Antibody Fv variants at the His-bearing strand of CcmK

A histidine, set in a strand between small hydrophobic residues, lies at the center of this site on the carbon dioxide-concentrating mechanism protein CcmK. The binder is an antibody Fv, numbered sequentially along each chain. All structures, gains, losses and ties described here are computed rather than measured.

Target sequence: MNGNALGLIETMGLVCLITSVDAMLKAASVELASPIIKLDGGVVSVMVRGDVSSVRAAVEAGAEAASKSGELRAAHVIPRPGQAIVQAYAGGSR

Starting design: VH: QVQLVQSGAEVKKPGASVKVSCKASGYTFASFFLHWVRQAPGQGLEWMGYIFLRIGVIKYNEKFKGKATMTSDTSASTAYMELSSLRSDDTAVYYCARLAFGSDNDLGYWGQGTTVTVSS VL: DIVMTQSPSTLSASVGDRVTITCKASQSIDSDLAWYQQKPGKAPKLLISDANKLQSGVPSRFSGSGSGTEFTLTISSLQPDDFATYFCQQTYEDTLTFGQGTKLEIK

Computed backbone of the complex, before any changes:
């Protein structure tokens, strides 16, 4: 695990999210930090982690890919997530 | 466009409670951190906490635990801050604020502020 | 908590002056610092992120610099619209802390 930064992408629909994830993993040395999170109304999200620069590059590429293929709903980079954030979505790793 | 509209000014007596609302529009409410910040008269900015509904996280500044309660109504895209057992030093302008898109901890969008005055 | 200390608390200046406001952090925060402008009766406005990145619509006379523990906000040629209070904020961690503010007044 390289670094503690987290990135989040949310899209409308799973196909858009998968396209985004593919772009993120190709753009930088990041790894998935969560399963795909399914939300109401067809919104789906996923998180990646890595060092700050890699997560920023990945989220930028993923957001661009999502915007081209569908509807991007949110994109976040959290360089130094607090303990509550880490525990909330990396719950399987506690 | 992102917009945060807060409830109107409140005048309360010591010991009462108040609930300030912040209605969000122009974005998916649950997808972004929403912060609360206060500013006492003639004073600086003081962070109170945030709510991030996407993963169910609420974090309070330790100073305000027990005083402040943050809640939300996702169907109404509205966040609430309730202050209990009001004292005169709770007199302040209370702001809600959202992160700038794609950033961490930078507060790019602010509500207009809600003045809460606590006096006898 | 990371303590942010601004200096000076009040700064008197004239239109056209170059002014500099300093913000010090109690620990290294890399370049993770934001600057805000606040006018009386209004919410703060984000001016600069990541120590030196101007937000969209912010005049180029505003600039930021610094890293580690010391940061500056510079206004190269003060305009009437710039008289306000300025706050720094560390964006390093998710327990947010602000400097106490610098009030920029007309001399």

Binder residues carry the prefix VH or VL, and all others belong to the target. Initially, VH Phe32 rests on the central His76 and on Ala74, while VH Ser31 and VH Arg54 engage Glu10. VH Phe33 covers Ile78 and Ile85, and VL Asp32 and VL Tyr92 meet the loop residue Arg80. Each variant is made from, and compared with, the best design so far.

The first variant combines VH L99K and VH G102L in CDR-H3: predicted binding goes up. VH Leu99 has no stable partner, whereas VH Lys99 lies against His76 and hydrogen bonds to it. VH Leu102 trades the glycine's backbone hydrogen bond with Ala75 for packing against Ala63 and Ala75. The lysine's polar tip, the added nonpolar surface or both may account for the gain. Both changes are carried forward.

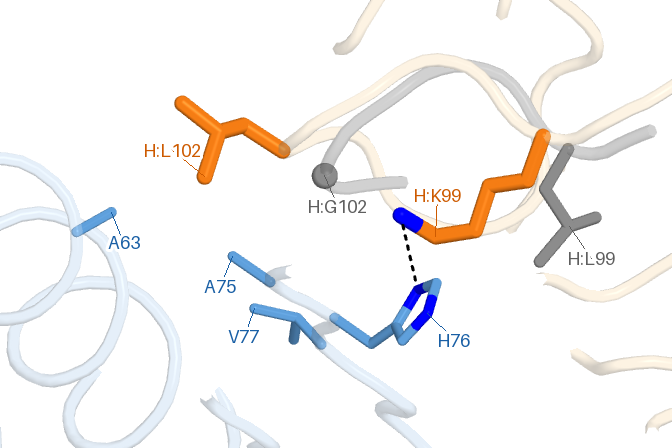
VH G102L and VH L99K, with old side chains in gray, new ones in orange, and target Ala63, Ala75, His76 and Val77 in blue. Each close-up shows one of several predicted models, with close polar atoms joined by dashes; some don't hold up in repeat predictions, and the text doesn't count them.

Binding after VL D94Y is predicted to be weaker. In CDR-L3, VL Asp94 only grazes Arg80, Gly82 and Ile85, and the tyrosine cannot be placed reliably. A small acidic residue may suit this arginine-bearing loop better than a bulky ring does.

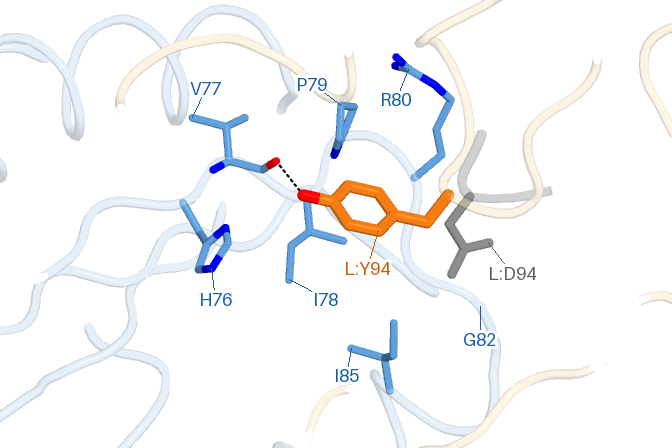
VL D94Y with target Pro79, Arg80, Gly82 and Ile85.

For VH T28S with VH R54H, the computed verdict is a loss. The serine in CDR-H1 does not keep the threonine's hydrogen bond to Arg73. In CDR-H2, VH His54 retains contact with Leu39, reaches Leu8 and hydrogen bonds to Ser45, but gives up the salt bridge to Glu10. VH Leu102 also leaves Ala63. The missing charge pair is a plausible cause, although it is not isolated.

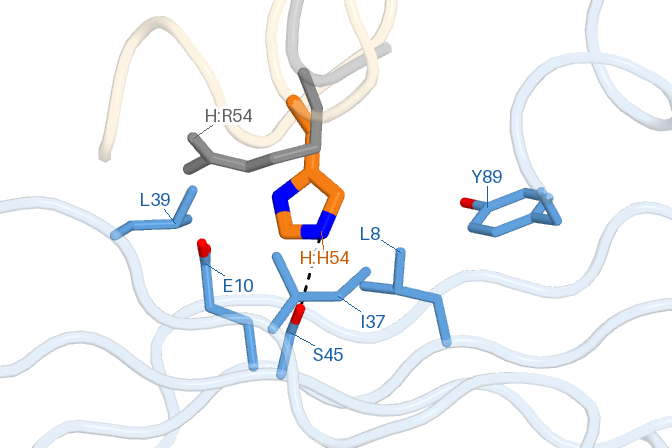
VH R54H with target Leu8, Glu10, Leu39 and Ser45.

With VH Y50H and VL Y92N in place, modelled binding falls. VH Tyr50 in CDR-H2 brushes Ile85, and the histidine finds no lasting contact. VL Asn92 in CDR-L3 still holds Arg80 through its backbone and adds hydrogen bonding, while the Arg80 salt bridge passes from VL Asp32 to VL Glu93. These exchanges do not clearly explain the loss.

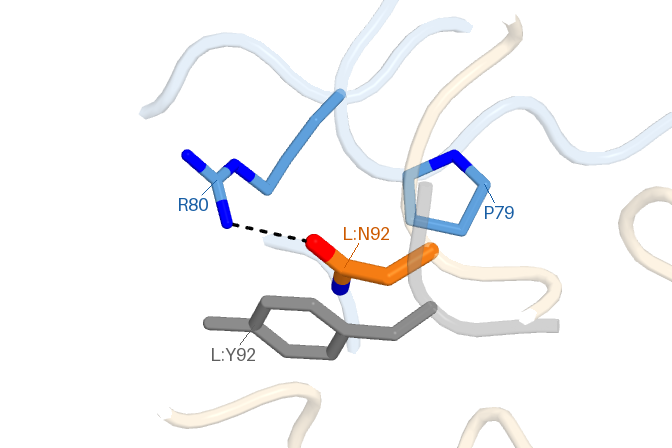
VL Y92N with target Pro79 and Arg80.

For the binder carrying VH S31D and VL D32S, predicted association is on par with the best design so far. VH Asp31 keeps the backbone bond to His76 but replaces a hydrogen bond to Glu10 with a nearby like charge. VL Ser32 exchanges salt bridges to Arg56 and Arg80 for a hydrogen bond to Arg56. Other contacts shift, and new bonds from VL Ser31 to Arg56 and VH Leu102 to Ala75 may offset the costs. Neither change is kept.

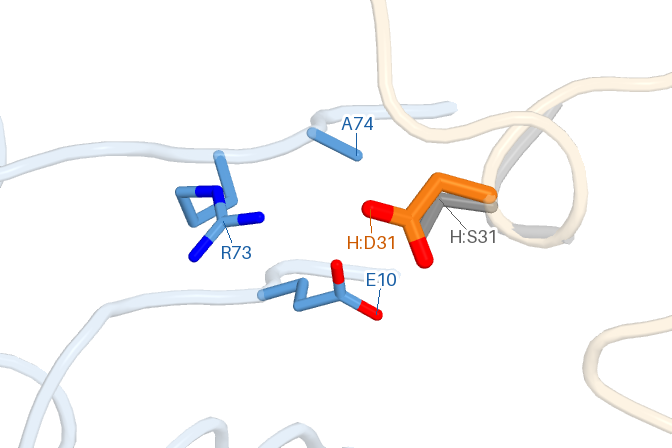
VH S31D with target Glu10, Arg73 and Ala74.

The next variant pairs VH F101E with VH L102V: predicted binding goes down. VH Phe101 covers Leu72 and Ala74, a nonpolar patch that the glutamate does not engage. The shorter valine only skims Val59, Ala75 and Val77, where leucine sits against Ala63 and Ala75. Reduced hydrophobic packing by CDR-H3 is the likely cost.

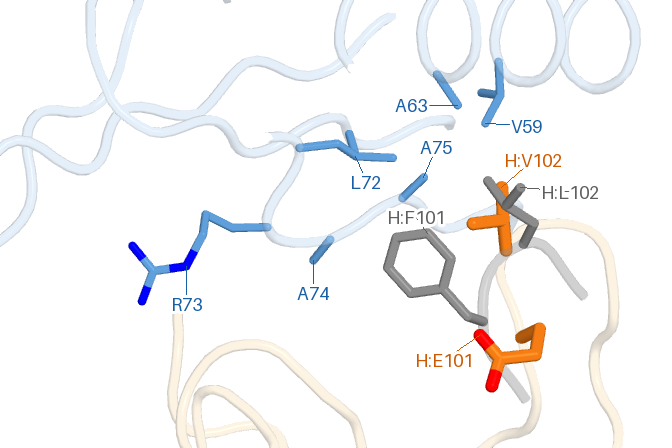
VH L102V and VH F101E with target Val59, Ala63, Leu72, Ala74 and Ala75.

Binding after VL D32E and VL D94P is computed to be weaker. The longer acid in CDR-L1 keeps the Arg56 salt bridge and touches Pro79, but no longer pairs with Arg80. VL Pro94 settles against Gly82, removing another negative charge near Arg80 and restricting the backbone. Either change could be responsible.

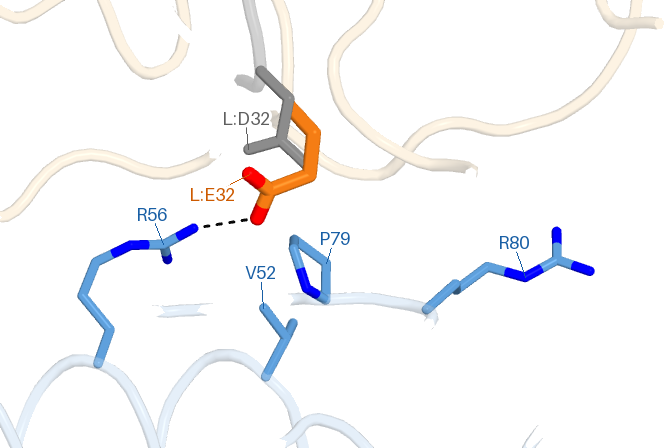
VL D32E with target Val52, Arg56, Pro79 and Arg80.

For VH R54N with VH V57I, the predicted result is a loss. VH Asn54 hydrogen bonds to Glu10 but lacks arginine's salt bridge and its reach to Leu39. VH Ile57 stays on Ile85 and exchanges Ala84 for Ala88 along the same helix. Since the packing there is largely replaced, the weakened pairing with Glu10 seems the likelier cause.

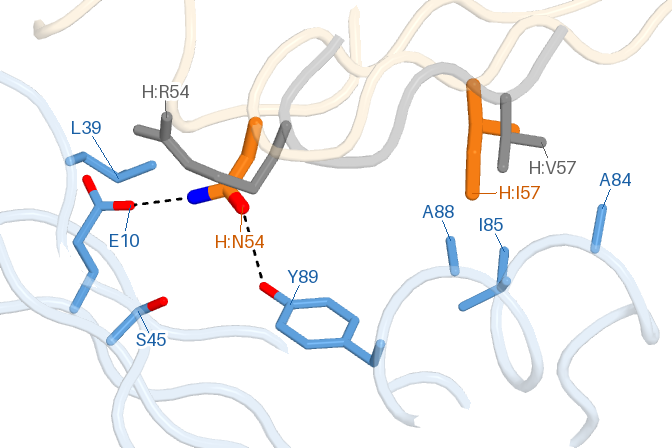
VH R54N and VH V57I with target Glu10, Leu39, Ala84, Ile85 and Ala88.

With VH F33Y and VL D94Y in place, predicted binding falls sharply. Neither tyrosine has a dependable modelled position. VL D94Y alone costs less, which suggests a further penalty from VH F33Y, perhaps because a hydroxyl is poorly accommodated where the phenylalanine meets Ile78 and Ile85.

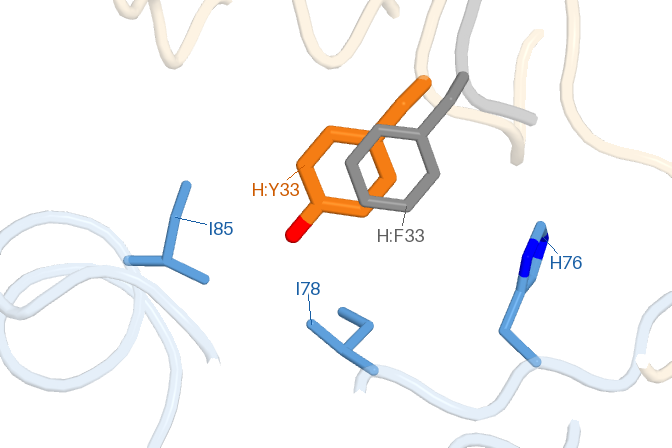
VH F33Y with target His76, Ile78 and Ile85.

For the binder carrying VH I55L and VH D104P, modelled association is favored over the best design so far. VH Ile55 lies against Ile85, Ala88 and Tyr89, whereas the leucine makes only glancing contacts. VH Pro104 stays on Pro79 but loses the aspartate's Arg56 salt bridge and Val77 contact. VH Leu102 leaves Ala63 and regains the backbone bond with Ala75. The contacts alone explain the gain poorly, though proline may stiffen CDR-H3 in a shape suited to the strand. Both changes are carried forward.

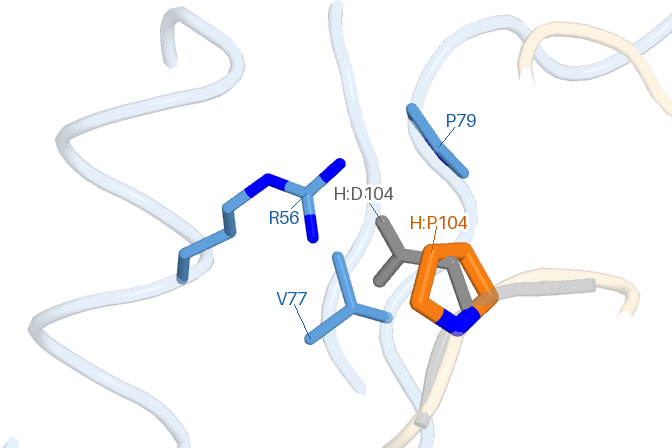
VH D104P with target Arg56, Val77 and Pro79.

VH F32N is then paired with VH L102Y: computed binding goes down. VH Asn32 hydrogen bonds to His76 and stays against it, but lacks the phenylalanine's contact with Ala74. VH Tyr102 preserves the interactions with Ala75 and touches Ala63 in place of Val59. VH Phe33 and VH Phe101 gain contact with His76, the latter leaving Leu72. Poorer coverage of Leu72 and Ala74 may outweigh these additions.

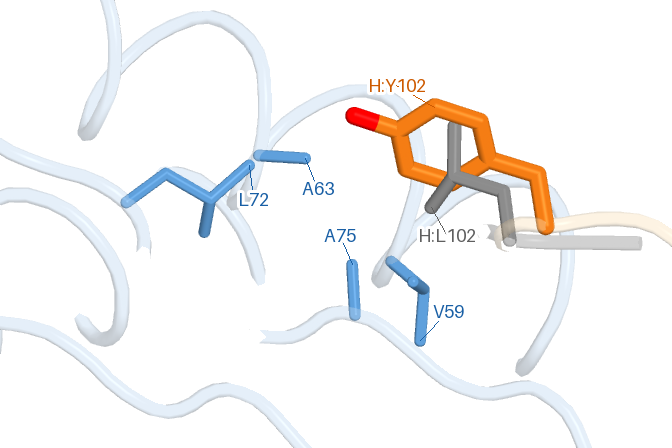
VH L102Y with target Val59, Ala63, Leu72 and Ala75.

Binding after VH F52A is expected to be weaker. This CDR-H2 phenylalanine only lightly touches Leu8 and His76, and the alanine just reaches Ile85. VH Leu55 even gains packing against Ile85 and Tyr89, so direct contacts do not account for the result. The ring may fill space or support the neighboring loops.

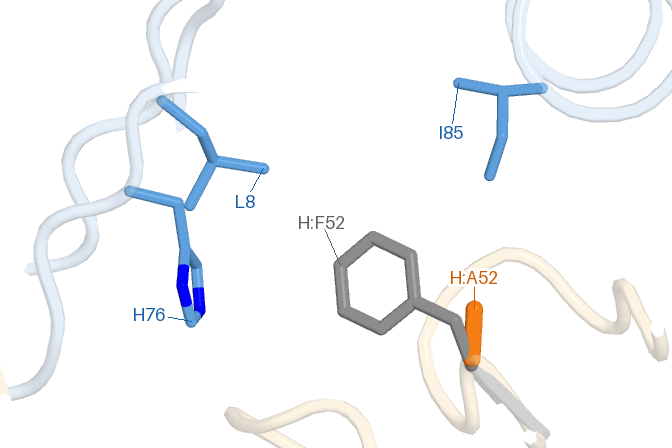
VH F52A with target Leu8, His76 and Ile85.

For VH S31K with VH R54H, the computed verdict is a large loss. The changes replace both partners of Glu10, and the placement of each new side chain is uncertain. Lysine could in principle pair with the acid, but it may be too long for a position where serine already reaches it.

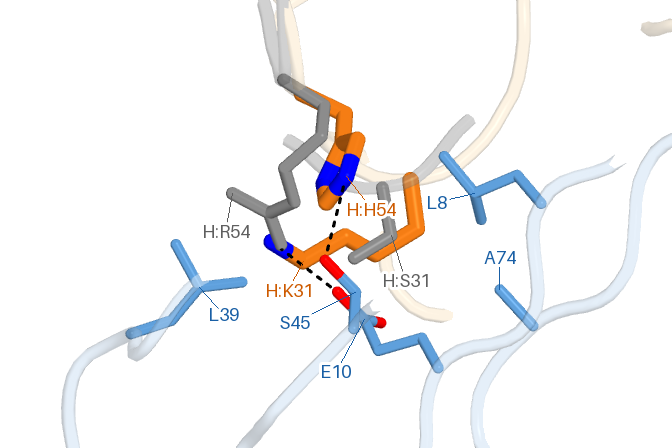
VH S31K and VH R54H with target Leu8, Glu10, Leu39, Ser45 and Ala74.

With VH F32T and VH Y50W in place, modelled binding falls steeply. The threonine retains only a faint contact with His76, where phenylalanine covers both His76 and Ala74. Tryptophan meets Ile85 more fully than tyrosine does. Uncovering the central strand probably contributes, although crowding by the larger ring cannot be excluded.

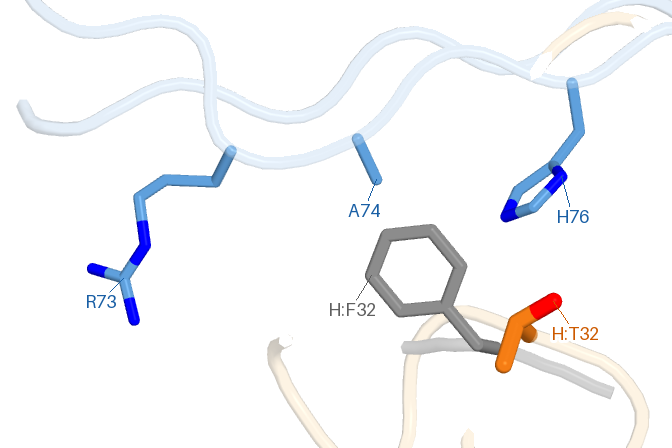
VH F32T with target Arg73, Ala74 and His76.

For the binder carrying VL Y92F, predicted association is about level with the best design so far. Phenylalanine keeps both the packing against Arg80 and the backbone hydrogen bond to it, so the tyrosine hydroxyl appears dispensable. The change is not kept.

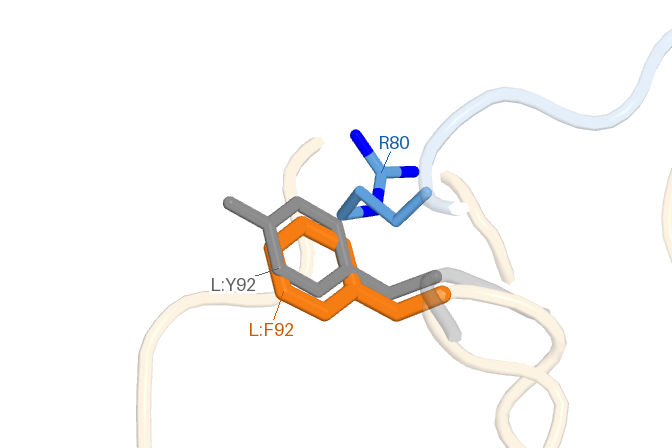
VL Y92F with target Arg80.

The same position next receives VL Y92L: predicted binding goes up markedly. Leucine still lies against Arg80 and bonds with it backbone to backbone. VL Gln27 gains a hydrogen bond to Arg80, VL Glu93 closes against the same arginine, and VH Pro104 reaches Val77. A nonpolar side chain smaller than an aromatic ring may let the surrounding residues fit more closely. The change is carried forward.

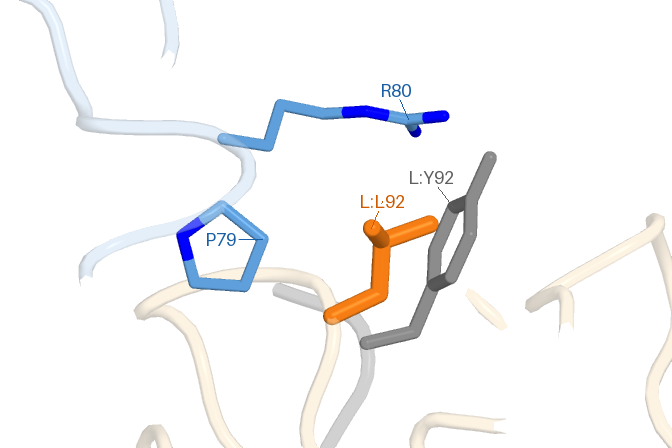
VL Y92L with target Pro79 and Arg80.

Binding after VH L102I and VL K53Y is predicted to be about the same. Isoleucine preserves leucine's backbone bonds with Ala75 and Val77 and its packing against Ala75. In CDR-L2, the tyrosine loses lysine's salt bridge to Glu60, while VL Leu92 gains contact with Pro79. That bridge may matter little, or its loss may be offset. Neither change is kept.

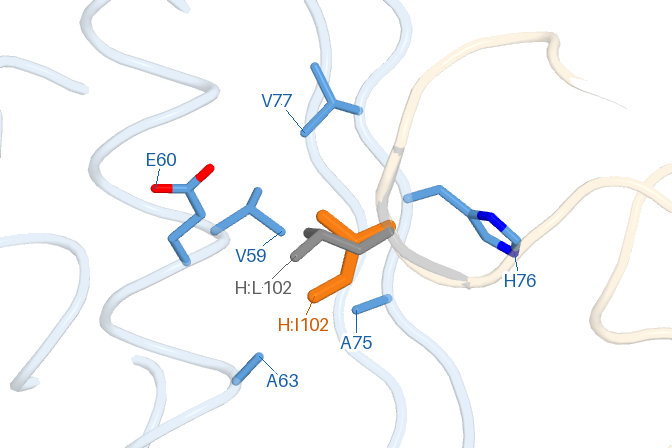
VH L102I with target Val59, Ala63, Ala75 and Val77.

The best design overall is the VL Y92L variant, which also carries VH I55L, VH L99K, VH G102L and VH D104P. Its predicted binding is far better than that of the start, and its interface is modelled with confidence.

Final design: VH: QVQLVQSGAEVKKPGASVKVSCKASGYTFASFFLHWVRQAPGQGLEWMGYIFLRLGVIKYNEKFKGKATMTSDTSASTAYMELSSLRSDDTAVYYCARKAFLSPNDLGYWGQGTTVTVSS VL: DIVMTQSPSTLSASVGDRVTITCKASQSIDSDLAWYQQKPGKAPKLLISDANKLQSGVPSRFSGSGSGTEFTLTISSLQPDDFATYFCQQTLEDTLTFGQGTKLEIK

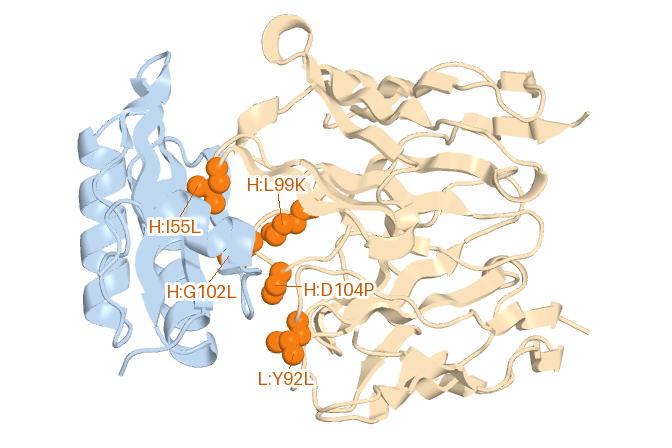
The final complex, with the target in pale blue, the binder in pale orange and the side chains that differ from the start as orange spheres.

The predictions favor a binder that covers the stretch from Leu72 to Pro79 with nonpolar side chains and pairs with its backbone. Phenylalanines at VH 32 and VH 101 supply the cover, lysine at VH 99 hydrogen bonds to His76, and leucine or isoleucine at VH 102 bonds with the backbone of Ala75 and Val77, with proline close by at VH 104. VH Phe33 and VH Val57 extend the hydrophobic surface to Ile85. At Arg80, leucine at VL 92 gives the only gain attributable to a single change.

Around this core, the predictions favor complementary polar partners: VH Ser31 and VH Arg54 for Glu10, VL Asp32 and VL Asp50 for Arg56, VL Gln27 and VL Glu93 for Arg80, and VL Asp94 for the Gly82 backbone. Single changes argue against tyrosine at VL 94 and alanine at VH 52, even though the original residues make little contact. Paired changes argue, less directly, against replacing the arginine at VH 54, adding a hydroxyl at VH 33, or exchanging the rings at VH 32 and VH 101 for polar side chains.